# Shaping a minibinder for a Caulobacter phage tail assembly chaperone

The target was a phage tail assembly chaperone from Caulobacter.

Target sequence: MVGRERLPPGQPQFRDRRAGHHGVEQPRKFYAGQVRGLIAHAREQFELAGRQDDGEPLRVHLESLARQGDPEATWRLANPPPLSPYVAHLWAWYADLCQTRQSGGFGPSRLSRLEIQAWERDEGVRLEPWERRALVALDAEHLLTMTAPAKGG

Starting binder sequence: ETRRARARRQVRRVMRLSEDYRVPFRRGDPEGARRALAALAAYLETLKAENGDFTRGLFASLFDLDD

Co-folded model of the target and the binder:
């Protein structure tokens, strides 16, 4: 059973001092919101890259509409869901991981746990559990986009 | 420099800038984390200005070579 992606558990408690207050912020909720934003950003980008029935990416169609003055296309291209700097590393890491994916054609090919671990070793990076789960969620979202446009095929 | 090589360089730069923030953030060094995060944010804005969309540059190199 594919479980819902849970927000990262067990983050170390971080203290964010405000002027005049000594409260402790809950960093788990902060990262959960950031990861949700990452997924929203990624979904938009995967959708824009998705090939349409004529073989062109959706982005190309929107660019054509924007050149014709369509305000919705213009706005959408200029205003993707924002990518927070707090999680931009996950986006960049995912892009880098995708370079070693078998990309010679279409087909559901998940990034394996072993592949991610080898990448960690090569880059000298140690993924936190929440970061690993976010990368898996990104990959799942990407694969959904790659399989969704396969109409009549 | 090819489109693919440029994208790899840009991805590597984001990865390096992110390490500069992750370590001090984990250690509780707020000044180091803030400075590193500001540097990363500034670089992302530079990519946006250069490519129109920094993500498009990355994906065009990795997934959609016709752009």
């Amino acid at each position: 059973m594919v479980g819902r992606e849970r927000l990262p558990p067990g983050q170390p408690q971080f203290r964010d001092r405000r002027a005049g207050h000594h409260g402790v912020e809950q960093p788990r909720k902060f990262y959960a919101g950031q990861v949700r934003g990452l997924i929203a950003h990624a979904r938009e980008q995967f959708e824009l890259a998705g090939r349409q029935d004529d073989g062109e990416p959706l982005r190309v169609h929107l660019e054509s509409l924007a050149r014709q003055g369509d305000p919705e296309a213009t706005w959408r291209l200029a205003n993707p869901p924002p990518l927070s700097p707090y999680v931009a590393h996950l986006w960049a890491w995912y892009a880098d991981l995708c370079q070693t994916r078998q990309s010679g054609g279409f087909g559901p090919s998940r990034l394996s746990r072993l592949e991610i671990q080898a990448w960690e070793r090569d880059e000298g990076v140690r993924l936190e559990p929440w970061e690993r789960r976010a990368l898996v969620a990104l990959d799942a979202e990407h694969l959904l986009t790659m399989t969704a446009p396969a109409k009549g095929g | 420099e090819t489109r693919r090589a440029r994208a790899r360089r840009q991805v590597r730069r984001v990865m390096r800038l992110s390490e500069d923030y992750r370590v001090p953030f984990r250690r509780g060094d707020p000044e180091g984390a803030r400075r590193a995060l500001a540097a990363l944010a500034a670089y992302l804005e530079t990519l946006k200005a250069e490519n129109g969309d920094f993500t498009r540059g990355l994906f065009a190199s990795l997934f959609d070579l016709d752009d």

All structures and effects on binding described here were predicted by computation, and none was measured in a laboratory.

## The C-terminal loop and the two helices

The first round made the change L62I in the binder's C-terminal loop, and the modelled interface was essentially unchanged. Leu62 had rested against target Ala95 and Gln99, whereas isoleucine reached only Ala95. Nearby, binder Phe59 traded target Phe46 for Ala95. Exchanging hydrophobic side chains of equal size apparently just redistributed the packing, and the starting design remained the baseline.

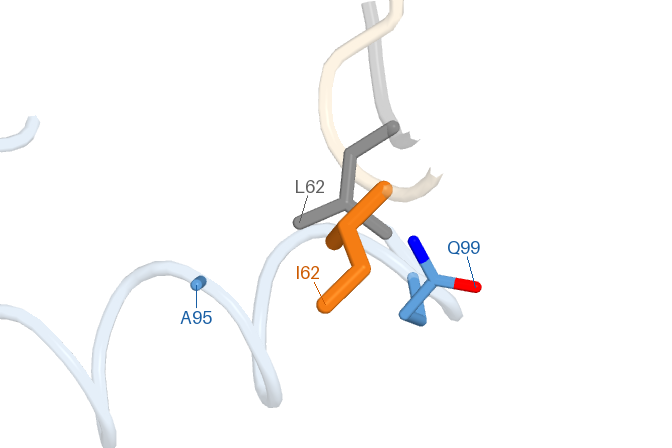
The L62I change beside target Ala95 and Gln99, with the old side chain in gray, the new one in orange and target residues in blue. These views use one predicted model apiece and draw its polar contacts as dashes; a bond that most other predictions lack is treated as absent in the text.

In round two, Y21F+L37F was predicted to stabilize the complex. On the binder's first helix, Phe21 still lay against target Tyr86 but gave up the hydrogen bond that tyrosine had made to its backbone. On the second helix, Phe37 covered target Pro85 and Tyr86, as leucine had, and the binder settled into a shifted position. Aromatic rings pack well against proline and tyrosine, which may explain the gain, although neither change was tested alone. Both were carried into the new baseline.

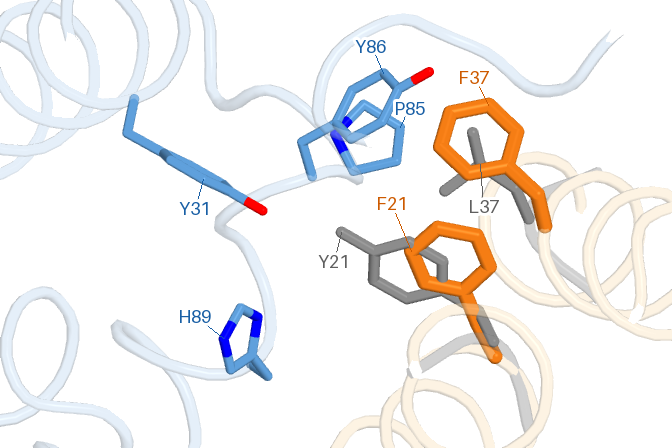
Y21F and L37F with target Tyr31, Pro85, Tyr86 and His89.

Round three tried R12N on the first helix, and the modelled interface deteriorated sharply. Binder Arg12 had formed salt bridges with target Asp96 and Glu123; with asparagine, the binder could no longer be placed reliably on the target. Asparagine is short, uncharged and a poor helix former, so it may have failed to reach this acidic patch while also weakening the helix.

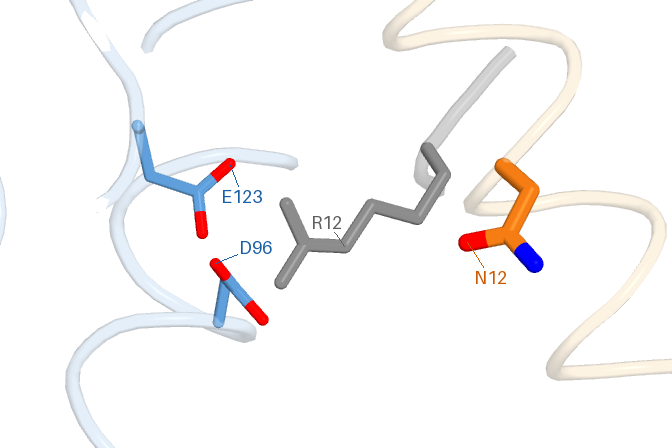
R12N with target Asp96 and Glu123.

The loop change F59Q, in round four, was predicted to destabilize the complex. Binder Phe59 had nestled among target Phe46, Trp91, Tyr94 and Ala95, while glutamine touched only Gln45. The binder moved, its Arg8 gaining a hydrogen bond to target Gln99 and its Asp64 losing a salt bridge to target Arg59. A polar amide was probably a poor substitute for a ring in this largely aromatic pocket.

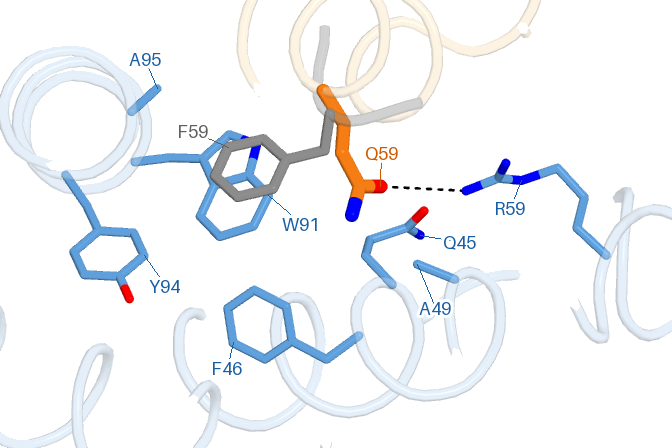
F59Q among target residues including Gln45, Phe46, Trp91, Tyr94 and Ala95.

With F37V+D64I in round five, the modelled interface deteriorated. The smaller Val37 kept target Tyr86 but lost Pro85. In the loop, Asp64 had made a backbone hydrogen bond to target Arg51 as well as its bridge to Arg59, and isoleucine found no lasting partner. As the binder shifted, its Phe21 and Phe25 met target Pro12, but its Arg12 parted from target Glu123 and its Met15 from target Asp96. Reduced coverage of Pro85 is one plausible cause, though the two changes cannot be separated.

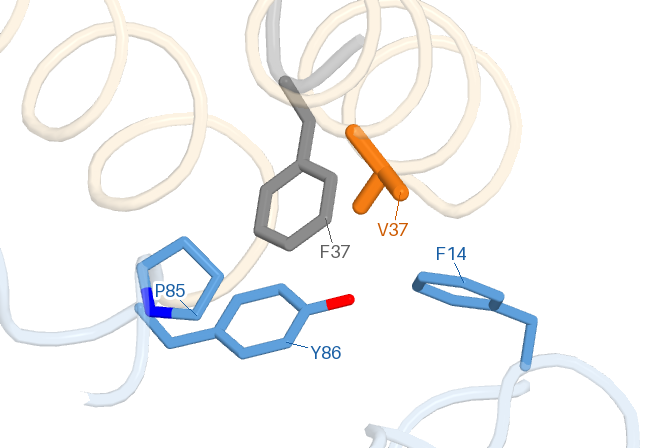
F37V with target Phe14, Pro85 and Tyr86.

## Around target His89, Trp91 and Trp93

Round six combined R22N+F37M, which was predicted to destabilize the complex severely. Arg22, on the binder's first helix, had lain against target His89 and Trp93, hydrogen-bonded to the backbone of Arg126 and formed a salt bridge with Glu131. Asparagine has neither the length nor the charge for that combination, and methionine removed the ring facing target Pro85 and Tyr86. No dependable bound arrangement emerged, so the share of each loss was unclear.

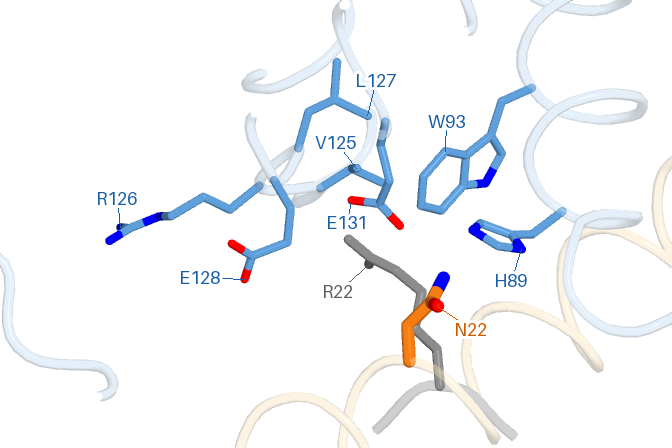
R22N with target His89, Trp93, Glu131 and the stretch from Val125 to Glu128.

In round seven, the loop received T55I and the modelled interface deteriorated. Isoleucine preserved threonine's packing against target His41, Gln45 and Trp91, but without a hydroxyl it could not hydrogen-bond to His41. A new hydrogen bond from binder Arg8 to target Gln99 did not compensate. The cost may have come from keeping a nonpolar group pressed against a polar histidine left without its partner.

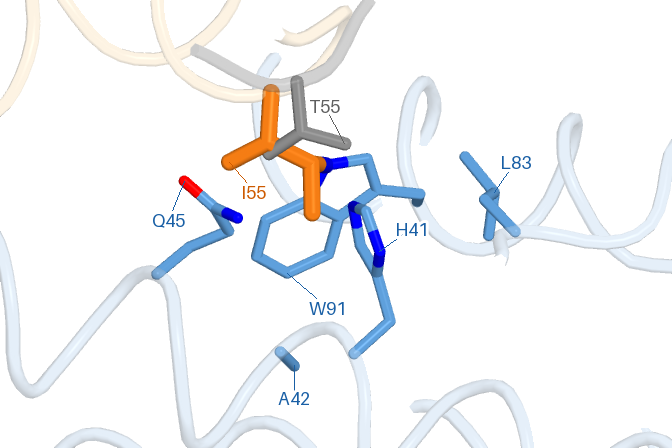
T55I with target His41, Ala42, Gln45, Leu83 and Trp91.

R22P+D64I followed in round eight and was predicted to destabilize the complex greatly, leaving the binder's placement uncertain. Proline removed the side chain that had linked target His89, Trp93 and Glu131, and because it lacks a backbone amide hydrogen, it probably disturbed the first helix too. Isoleucine meanwhile took away the negative charge facing target Arg59.

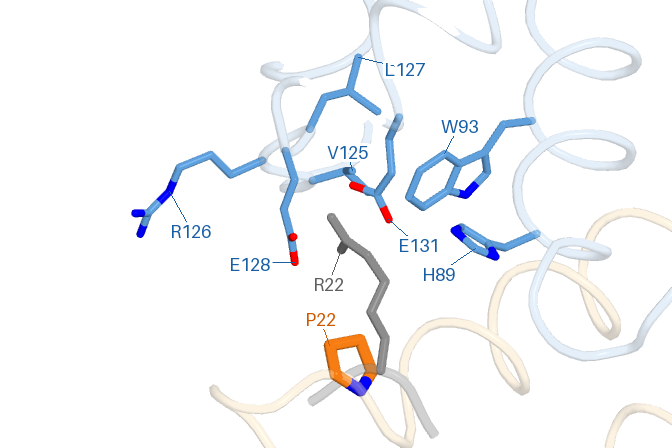
R22P, laid onto the baseline's pose, with target residues including His89, Trp93, Arg126 and Glu131.

Round nine introduced S18Q on the first helix, and the modelled interface deteriorated drastically. Binder Ser18 had simply sat against target His89, yet the variant had no trustworthy binding position. That modest contact does not explain so large an effect. One possibility is that the helix approaches the target too closely here to accommodate glutamine, in which case serine's value lies in being small.

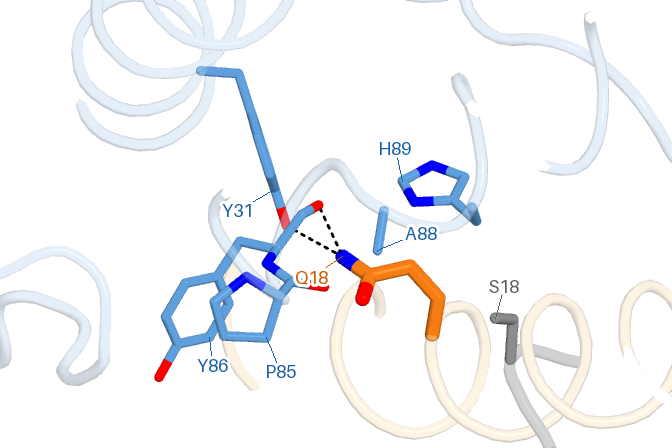
S18Q with target Tyr31, Pro85, Tyr86, Ala88 and His89.

In round ten, F59M was predicted to destabilize the complex. Methionine held on to target Phe46 and Trp91 but no longer reached Tyr94 or Ala95. The binder shifted and picked up contacts elsewhere, including the hydrogen bond from its Arg8 to target Gln99, while its Asp64 lost the bridge to target Arg59. Together with F59Q, this suggested that the pocket favored a broad, flat ring, for which hydrophobicity alone was no substitute.

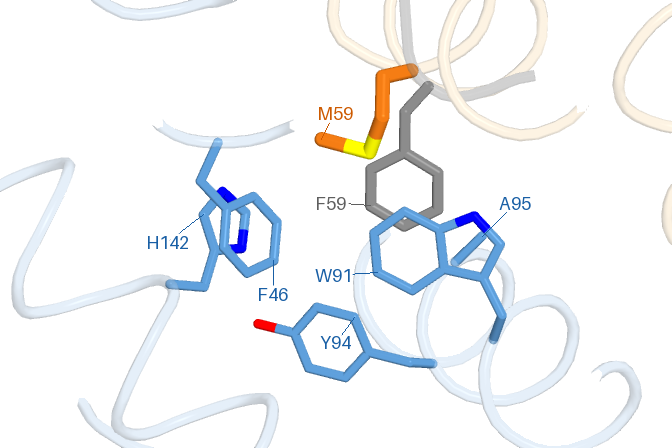
F59M with target Phe46, Trp91, Tyr94, Ala95 and His142.

## Packing and charge along the helices and loop

Round eleven brought F25K+F59Y+D64P, and the modelled interface neither improved nor deteriorated appreciably. On the first helix, Phe25 had touched target Gly10, whereas lysine only grazed Pro12, Gln13 and Tyr31. Binder Tyr59 left the aromatic pocket for target Gln45 and Ala49, hydrogen-bonding to the latter's backbone. Pro64 gave up aspartate's interactions, but in the shifted complex binder Ser61 bonded to target Gln99 and binder Leu62 met target Cys98. The loop's new contacts may have balanced its losses, and the baseline was kept.

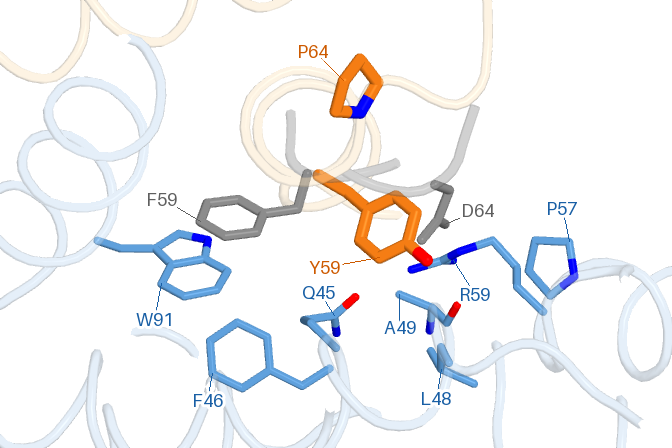
F59Y and D64P with target residues including Gln45, Phe46, Ala49, Arg59 and Trp91.

In round twelve, R22L+D64N was predicted to destabilize the complex strongly, and no reliable binding mode was found. Leucine suits a helix and offers hydrophobic surface, but it cannot pair with target Glu131 or bond to the Arg126 backbone. Asn64 also removed a charge, although the preceding round had tolerated losing binder Asp64. Every replacement of binder Arg22 had thus fared very badly, which pointed to a need for its long, charged side chain, even though it was never changed alone.

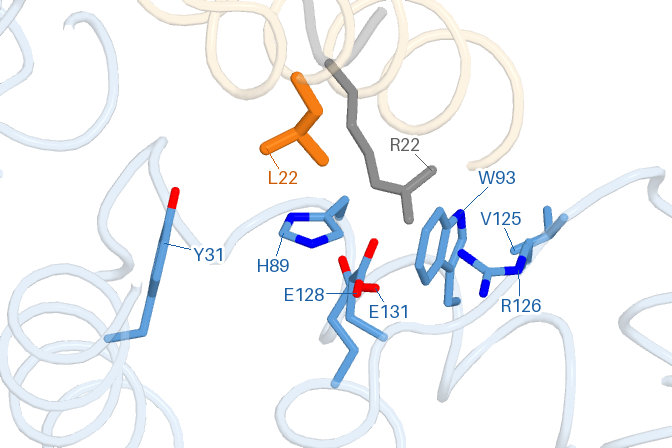
R22L with target residues including His89, Trp93, Arg126, Glu128 and Glu131.

M15I+T55L, in round thirteen, left the predicted stability of the complex about the same. On the first helix, Ile15 retained target Ala92 and Trp93 but lost Asp96. In the loop, Leu55 kept only target Gln45, letting go of His41 and Trp91. The binder moved, gaining the bond from its Arg8 to target Gln99 while shedding polar links to target Arg59, Glu123 and Arg126. The contacts do not explain why these losses cost so little, but the His41 hydrogen bond was evidently dispensable here. Neither change was carried forward.

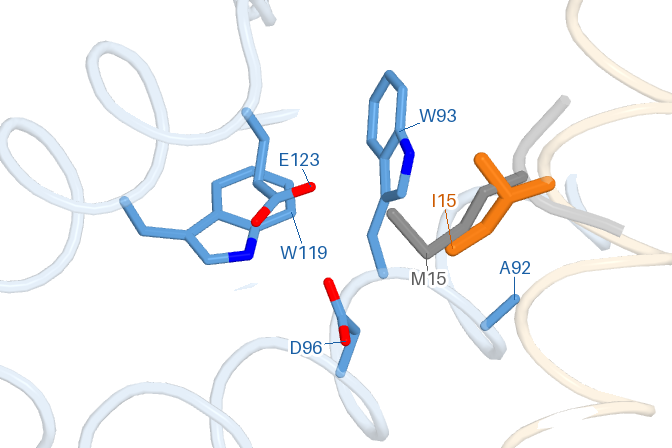
M15I with target Ala92, Trp93, Asp96, Trp119 and Glu123.

Round fourteen tested R8P+F37R+L62I, and the modelled interface deteriorated severely, with no convincing placement of the binder. Binder Arg8 had only brushed target Gln99, but proline there could have broken the first helix. Arg37 put a charge where a ring had covered target Pro85 and Tyr86. Since L62I alone had been neutral in the starting design, the other two changes were the likelier causes.

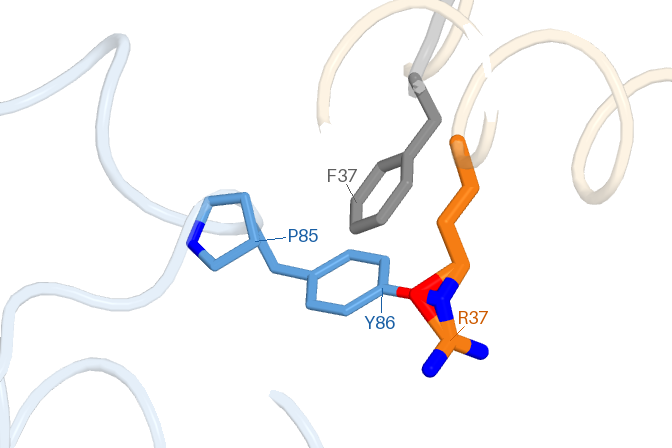
F37R with target Pro85 and Tyr86.

## The loop's path and the patch around target Asp96

In round fifteen, T55Q was predicted to stabilize the complex. Glutamine left threonine's site at target His41, Gln45 and Trp91 and made only glancing contact with Arg59, Glu63 and Leu77. As the binder repositioned, its Phe37 gained target Pro8, its Phe54 gained target Leu77 and its Phe63 gained target Ala95. The benefit therefore seemed indirect: whereas isoleucine had stayed in the old site, glutamine may have favored a loop path that seated the neighboring rings better. This design became the baseline.

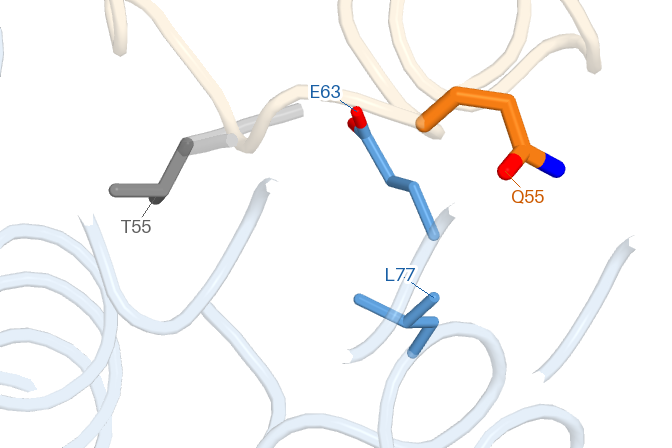
T55Q with target Glu63 and Leu77, the earlier binder laid onto the variant's pose.

Round sixteen applied R12Q+Y43E+L62I, and the modelled interface improved. Gln12 replaced arginine's salt bridges with a hydrogen bond to target Asp96. Position 43, on the second helix, had no persistent target contact before or after. Ile62 touched target Ala95 as well as Gln99, where leucine in this baseline had reached only Gln99. Binder Arg3 gained a salt bridge to target Glu63, despite approaching the like-charged Arg59, and binder Gln55 settled against that arginine. The loop's polar links to target Arg51 were lost, as was the contact with target Pro8.

No single change could be credited, and all three were kept. The contrast with R12N suggested that position 12 could do without a charge if its side chain had enough reach and suited a helix, although the surrounding design also differed.

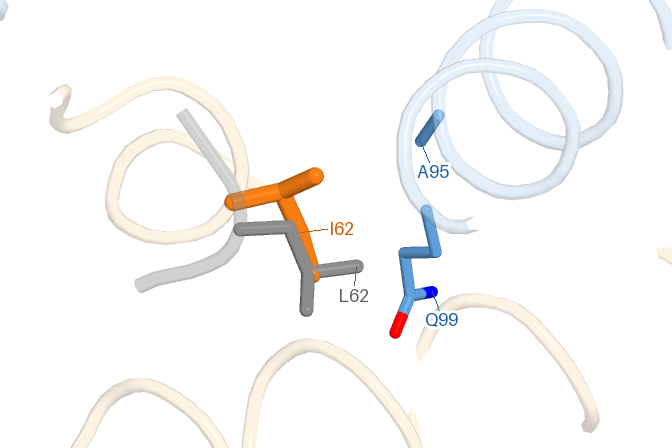
L62I with target Ala95 and Gln99.

## What this target wants from a binder

The best design carried R12Q+Y21F+L37F+Y43E+T55Q+L62I. Together these changes were predicted to stabilize the complex greatly relative to the start, and the interface was modelled with confidence.

Final binder sequence: ETRRARARRQVQRVMRLSEDFRVPFRRGDPEGARRAFAALAAELETLKAENGDFQRGLFASIFDLDD

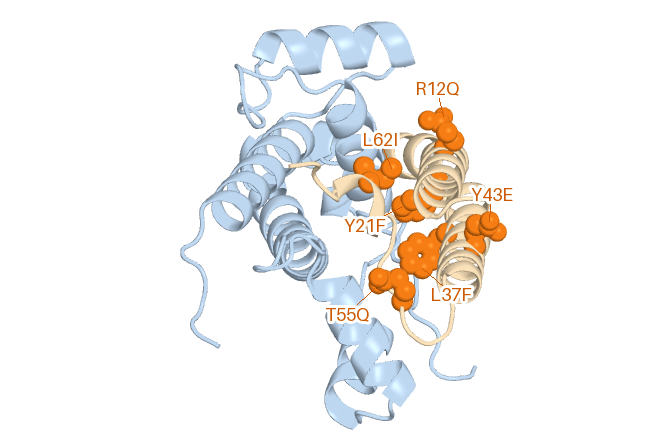
The whole final complex, with the target in pale blue, the binder in pale orange and side chains that differ from the start as orange spheres.

On the binder's first helix, the predictions favored arginine at 22, spanning target His89, Trp93 and Glu131, and a small residue at 18. They also favored hydrophobic packing from position 15 onto target Ala92 and Trp93, and a long hydrogen-bond donor at 12 facing target Asp96. Around target Pro85 and Tyr86, the preferred combination was phenylalanine at both 21 and 37.

In the binder's loop, the predictions favored an aromatic ring at 59 and glutamine at 55, an arrangement that placed Phe59 and Phe63 against target Trp91 and Ala95. Either leucine or isoleucine served at 62, and the salt bridge from Asp64 appeared negotiable.

The models argued against replacing Arg22, enlarging Ser18, shortening position 12 to asparagine, putting isoleucine at 55 or removing the ring at 59. Proline at 8 or 22 and small or charged residues at 37 also looked unfavorable, though these were seen only alongside other changes.